Client: A methionine sits on a strand of the target, the SiaC family regulatory phosphoprotein domain-containing protein from Microscilla, facing a 92-residue minibinder. What does the surface around it want?

The target sequence is: MDDLRMKDKEGKSYILFNRHTNLFEIYGEDSEHITAFYQQVKDWLEAYIQVSHKPISVNLQFLQYHSSSYAALLQILQLFNDLYTNKKILIMINWFINCSDMKTMKDVKTIKSKVGVLPLNILKVDKA

The starting binder is: MSRRRRERNERRREEIIDEMGRILNEPRDAEAARERILELAREYYALLDEPDEAREAWIENQIQALLAALRQGMSRDEFQREFRGIREELLQ

Consultant: That is target Met92, one of several strand residues beneath the binder's third helix, with the fourth helix alongside. Every structure and binding effect here comes from computation, not measurement.

Client: What does the first step, N61H, A69V and Q72W in helix 3, do?

Consultant: It is predicted to weaken binding greatly. Originally, binder Asn61 hydrogen-bonds to target Thr21 and Ser57, Ala69 rests on target Phe96 and Leu123, and Gln72 bonds to target Gln61. Larger side chains may crowd these places, but the variant cannot be placed reliably.

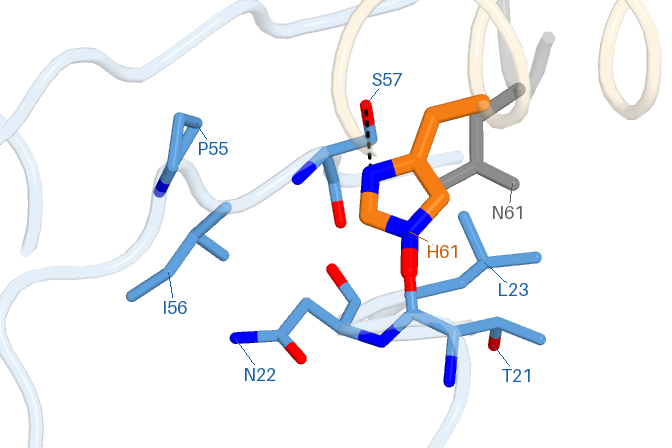
N61H near target Thr21 and Ser57, with the old side chain gray, the new one orange and target residues blue. Each close-up shows one of several predicted models, with close polar atoms joined by dashes; only those that persist from model to model count as bonds in the text.

Client: And Q62E, A69V and E82D, again from the start?

Consultant: Predicted binding is far weaker, with no dependable bound arrangement. Binder Gln62 had bonded to target Ser57 and Asn94, and glutamate cannot donate hydrogen bonds as an amide does. Binder Ala69 and Glu82 both met target Leu123, so any of the three could be responsible.

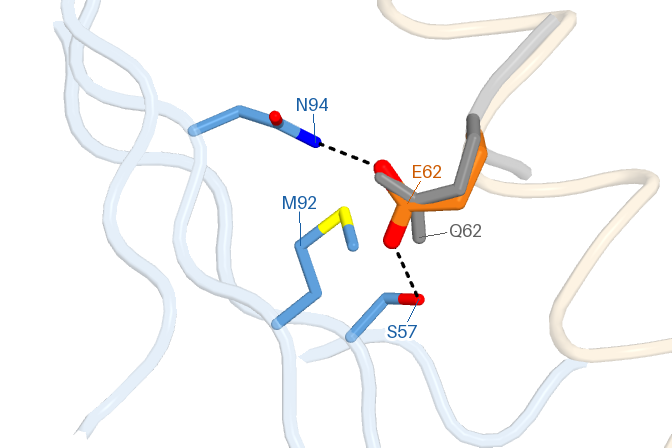
Q62E beside target Ser57, Met92 and Asn94.

Client: What about W58F, Q62N and A68R?

Consultant: They are predicted to strengthen binding, and this becomes the current lead. Binder Phe58 keeps tryptophan's contacts with target Pro55, Leu90 and Met92, adding Ile56 and Ile91. Asn62 preserves glutamine's hydrogen bonds. Arg68 still lies on target Phe96, but is long enough to form a salt bridge with target Glu25 and a hydrogen bond with target Gln61. The credit belongs to the set.

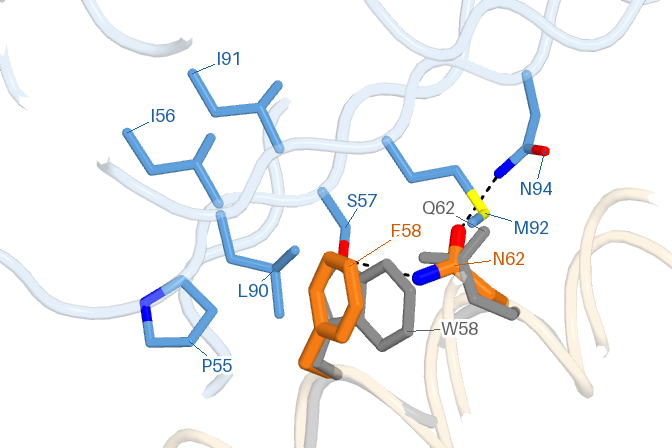
W58F and Q62N with target Pro55, Ser57, Met92 and Asn94.

Client: On that lead, N61G, Q72E and E89F?

Consultant: These are predicted to be deleterious. Glycine gives up binder Asn61's hydrogen bonds, Glu72 loses the bonds to target Gln61 and Lys127, and Arg68's salt bridge disappears. Binder Phe89, in helix 4, merely touches the same residues as glutamate did.

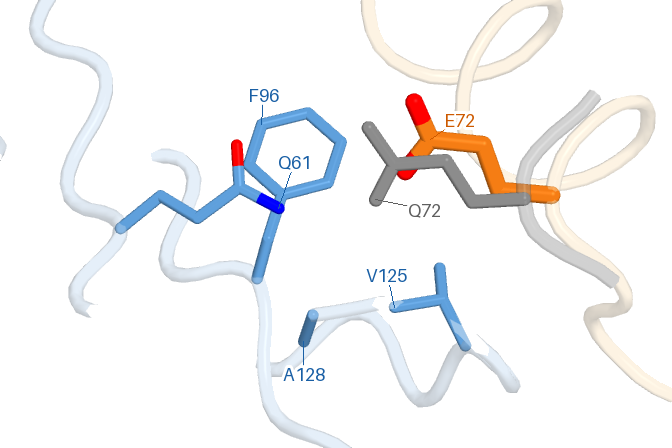
Q72E near target Gln61, Phe96 and Val125.

Client: How do R55G, Q72L and G85S fare?

Consultant: They are predicted to stabilize the complex and are carried forward. Binder Leu72 also loses the bonds to target Gln61 and Lys127, but a nonpolar side chain may suit its neighbor, target Val125. Gly55 drops arginine's contact with target Leu90, while Ser85 grazes target Met92 and Asn121. Elsewhere, binder Leu66 settles against target Leu123, and Glu78 gains a hydrogen bond to the target's Lys124 backbone.

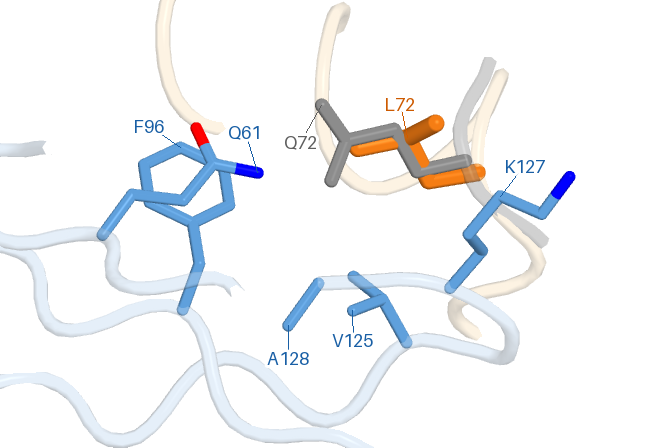
Q72L among target Gln61, Val125 and Lys127.

Client: What follows from L66M and E78S?

Consultant: Predicted binding is weaker than the current lead's. Binder Met66 meets target Leu123 as leucine did, but the short Ser78 loses the backbone bond to target Lys124. Binder Arg81 now sits near that lysine, suggesting that glutamate also helped offset two positive charges.

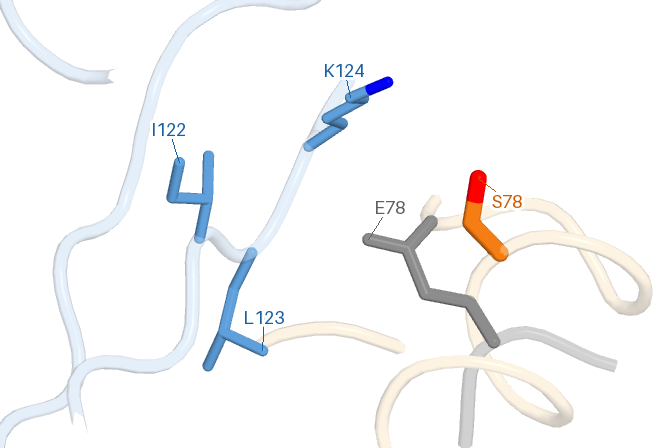
E78S by target Leu123 and Lys124.

Client: And A54M with F58W?

Consultant: The pair is predicted to destabilize the complex. Binder Met54 adds target Asn22 to its contact with Lys54. Trp58 bonds to the target's Ile56 backbone but leaves Ile91, and binder Glu78 loses its backbone bond. Extra bulk may shift the binder's seating.

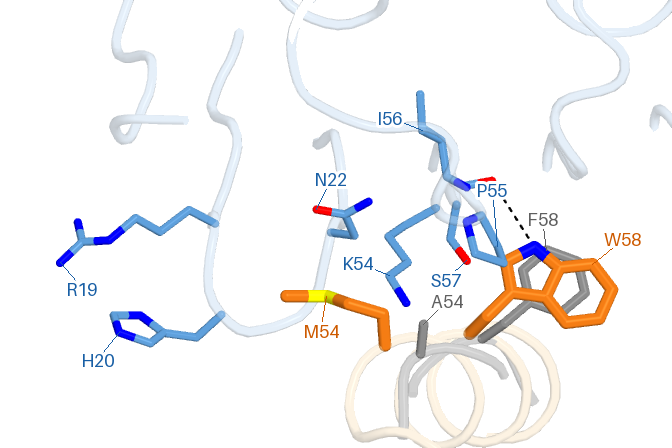
F58W and A54M near target Asn22, Lys54 and Ile56.

Client: Suppose the step is N62Q, R68A and E89V?

Consultant: That is predicted to be damaging. Binder Gln62 keeps the same partners, but Ala68 cannot bond to target Gln61. Val89 loses the current lead's hydrogen bond to target Tyr84 and its contact with Leu90. A new salt bridge from binder Asp52 to target Lys54 apparently does not compensate.

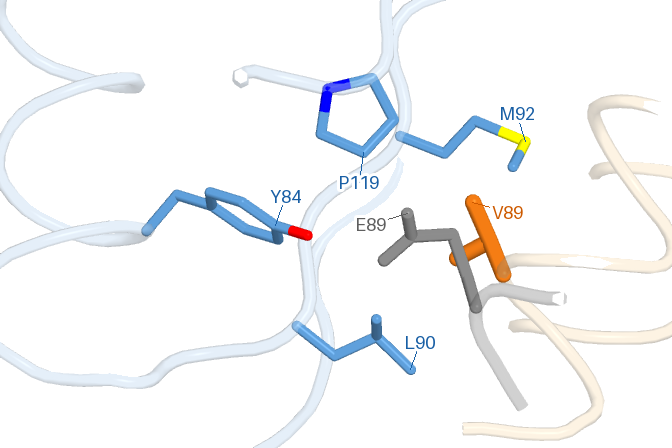
E89V with target Tyr84, Leu90, Met92 and Pro119.

Client: What about F58W, N62Q and R68A?

Consultant: Restoring these starting residues is predicted to weaken binding sharply. Binder position 58 loses target Ile91, position 68 loses its bond to target Gln61, and contacts with target Pro119, Leu123 and Lys124 fall away elsewhere. This supports the earlier trio without separating its members.

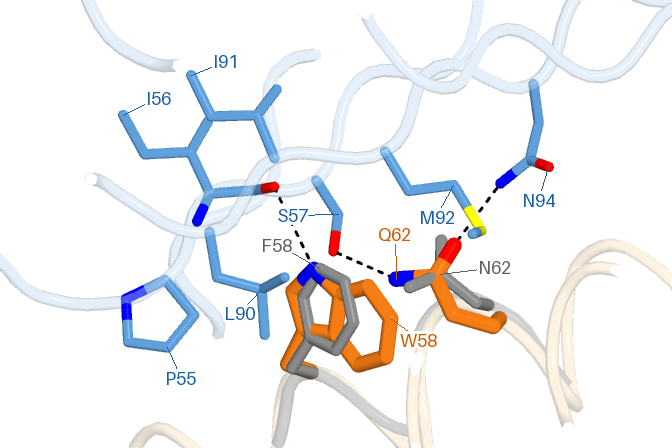
F58W and N62Q beside target Ile56, Ser57, Ile91 and Asn94.

Client: And F58L with L72W?

Consultant: Predicted binding is much weaker, and no trustworthy placement emerges. Leucine may underfill the hydrophobic patch that binder Phe58 occupied, or tryptophan may be too large beside target Val125.

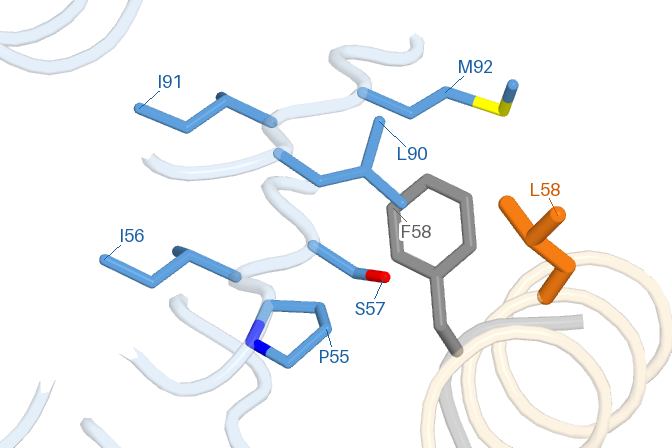
F58L among target Pro55, Leu90, Ile91 and Met92.

Client: How about N61L, R68Y and A69K?

Consultant: They are predicted to be highly deleterious. The bound arrangement is uncertain, so only the old contacts offer clues. Leucine lacks binder Asn61's hydrogen-bonding amide, tyrosine may miss Arg68's bond to target Gln61, and lysine puts length and charge where alanine met target Phe96 and Leu123.

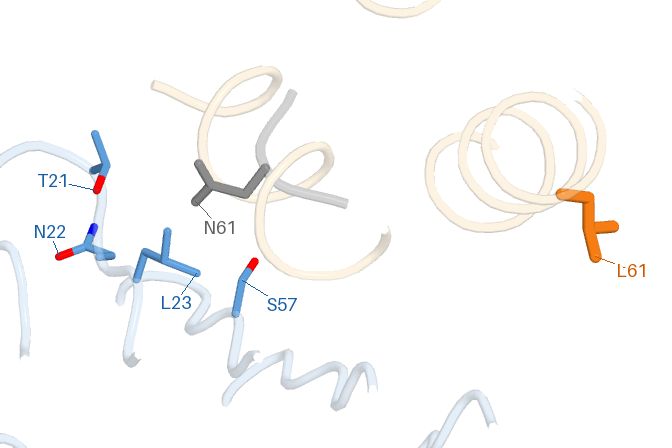
N61L laid onto the earlier design's pose, near target Thr21, Leu23 and Ser57.

Client: What do N61G and M74E do?

Consultant: They are predicted to destabilize the complex severely, again leaving its geometry unresolved. Glycine removes the side chain that bonded to target Thr21 and may loosen the helix. In the binder's loop, Glu74 brings charge where methionine covered the target's nonpolar Leu123.

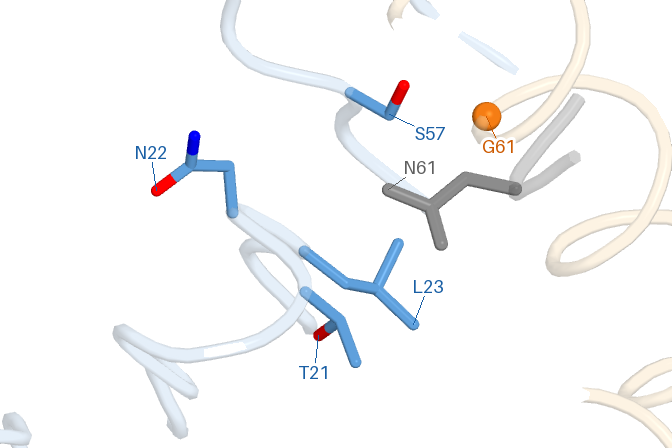
N61G near target Thr21 and Ser57.

Client: And L72N, S85L and E89L?

Consultant: Predicted binding is far weaker. Binder Asn72 retains leucine's contacts and Leu85 leans more fully on target Met92, but Leu89 loses target Tyr84 and Leu90. Binder Leu66, Ala69 and Glu78 also lose interactions, suggesting a disturbance across the interface.

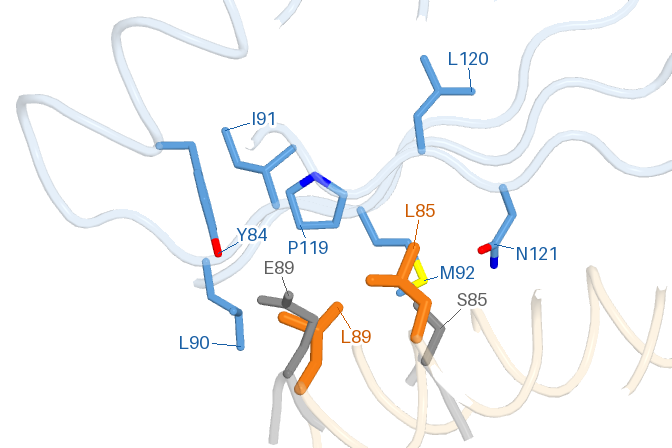
E89L and S85L with target Tyr84, Met92 and Asn121.

Client: What of A57Q, L72R and E89A?

Consultant: This step is predicted to be very damaging. Binder Gln57 meets target Thr21 more fully than alanine, and Arg72 bonds to target Gln61. Ala89, however, only brushes target Met92, abandoning Tyr84, Leu90 and Pro119. That loss, with Glu78's backbone bond, plausibly outweighs the gains.

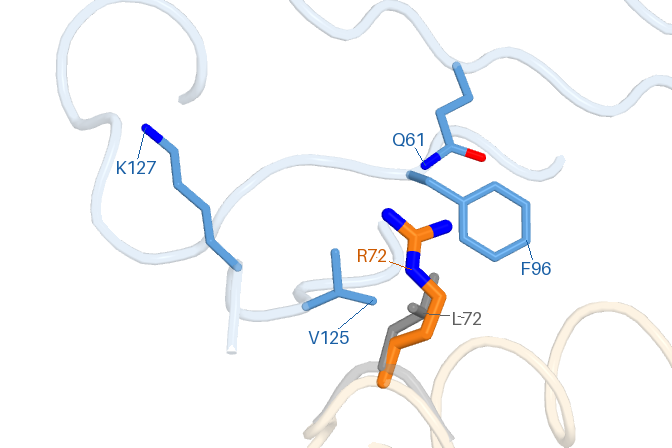
L72R beside target Gln61, Phe96 and Val125.

Client: And A57Q with R76A?

Consultant: This pair is predicted to be advantageous and joins the current lead. Binder Gln57 again rests on target Thr21, while position 76 makes no lasting target contact before or after. Binder Ser85 gains a hydrogen bond to target Asn121, and Glu89 nestles against target Tyr84. A57Q thus appears in both a loss and a gain, and its own effect is unknown.

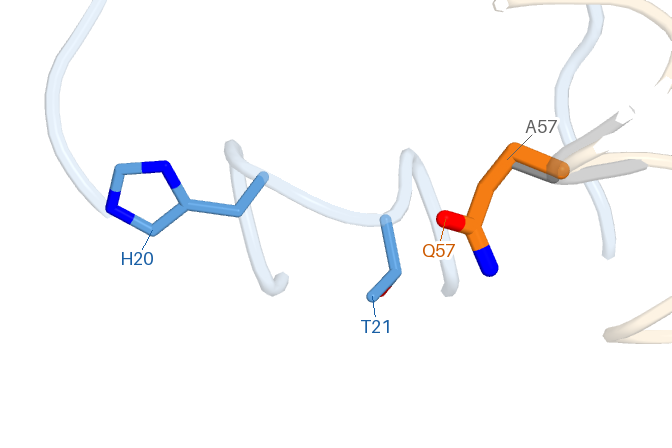
A57Q by target His20 and Thr21.

Client: From there, E7G, D77E and E78D?

Consultant: They are predicted to weaken binding greatly. Binder positions 7 and 77 have no stable target partners. Asp78 keeps the charge but loses the bond to target Lys124, perhaps for lack of reach. Binder Arg81 again approaches that lysine, and Arg68's salt bridge is lost.

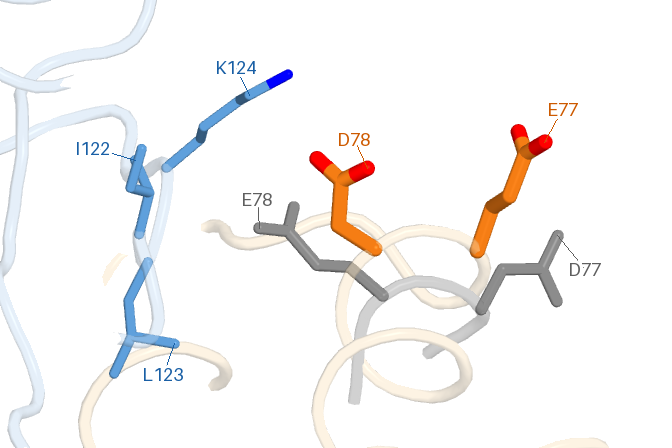
E78D and D77E near target Leu123 and Lys124.

Client: What about S2R and Q64N?

Consultant: Predicted binding is much weaker. Neither binder position engages the target consistently, before or after. Binder Glu78 loses its backbone bond, but the contacts do not explain so large an effect.

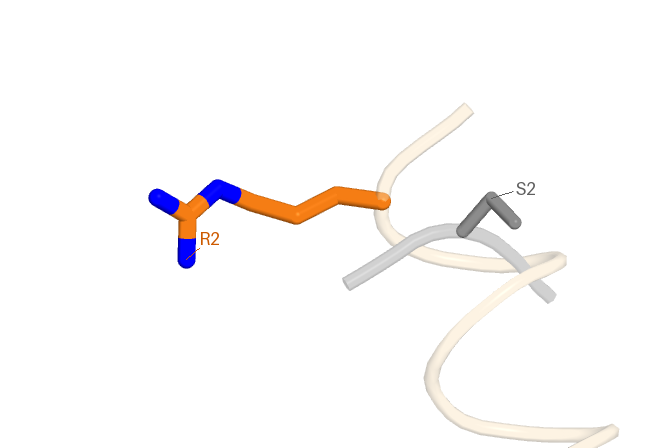
S2R, with no target residue close enough to draw.

Client: Which design comes out best, and what does this target want?

Consultant: The best carries R55G, A57Q, W58F, Q62N, A68R, Q72L, R76A and G85S. Its predicted binding is far stronger than the start's, with a confidently modelled interface.

Its sequence is: MSRRRRERNERRREEIIDEMGRILNEPRDAEAARERILELAREYYALLDEPDEAGEQFIENNIQALLRALRLGMSADEFQREFRSIREELLQ

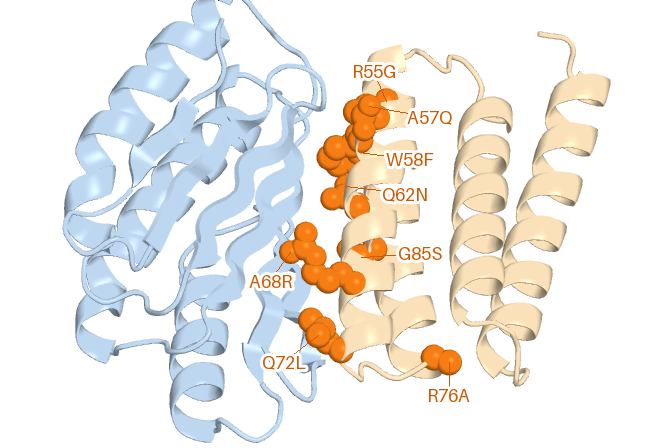
The final complex, with the target pale blue, the binder pale orange and side chains that differ from the start as orange spheres.

Consultant: The mutations came in groups, so preferences at single positions are inferences. Along binder helix 3, the predictions favor phenylalanine at 58 for the hydrophobic patch around target Met92, and asparagines at 61 and 62 to bond with target Thr21, Ser57 and Asn94. They favor arginine at 68 reaching target Glu25 and Gln61, a small alanine at 69 against target Phe96, and leucine at 72 on target Val125. Nonpolar binder Leu66 and Met74 cover target Leu123.

In helix 4, they favor glutamate at 78 for the target's Lys124 backbone, serine at 85 for target Asn121, and glutamate at 89, which bonds to target Tyr84 while lying along Leu90, Met92 and Pro119. They disfavor combinations that enlarge binder Ala69, replace Asn61 or Glu89, shorten Glu78, or put tryptophan at 72 or charge at 74.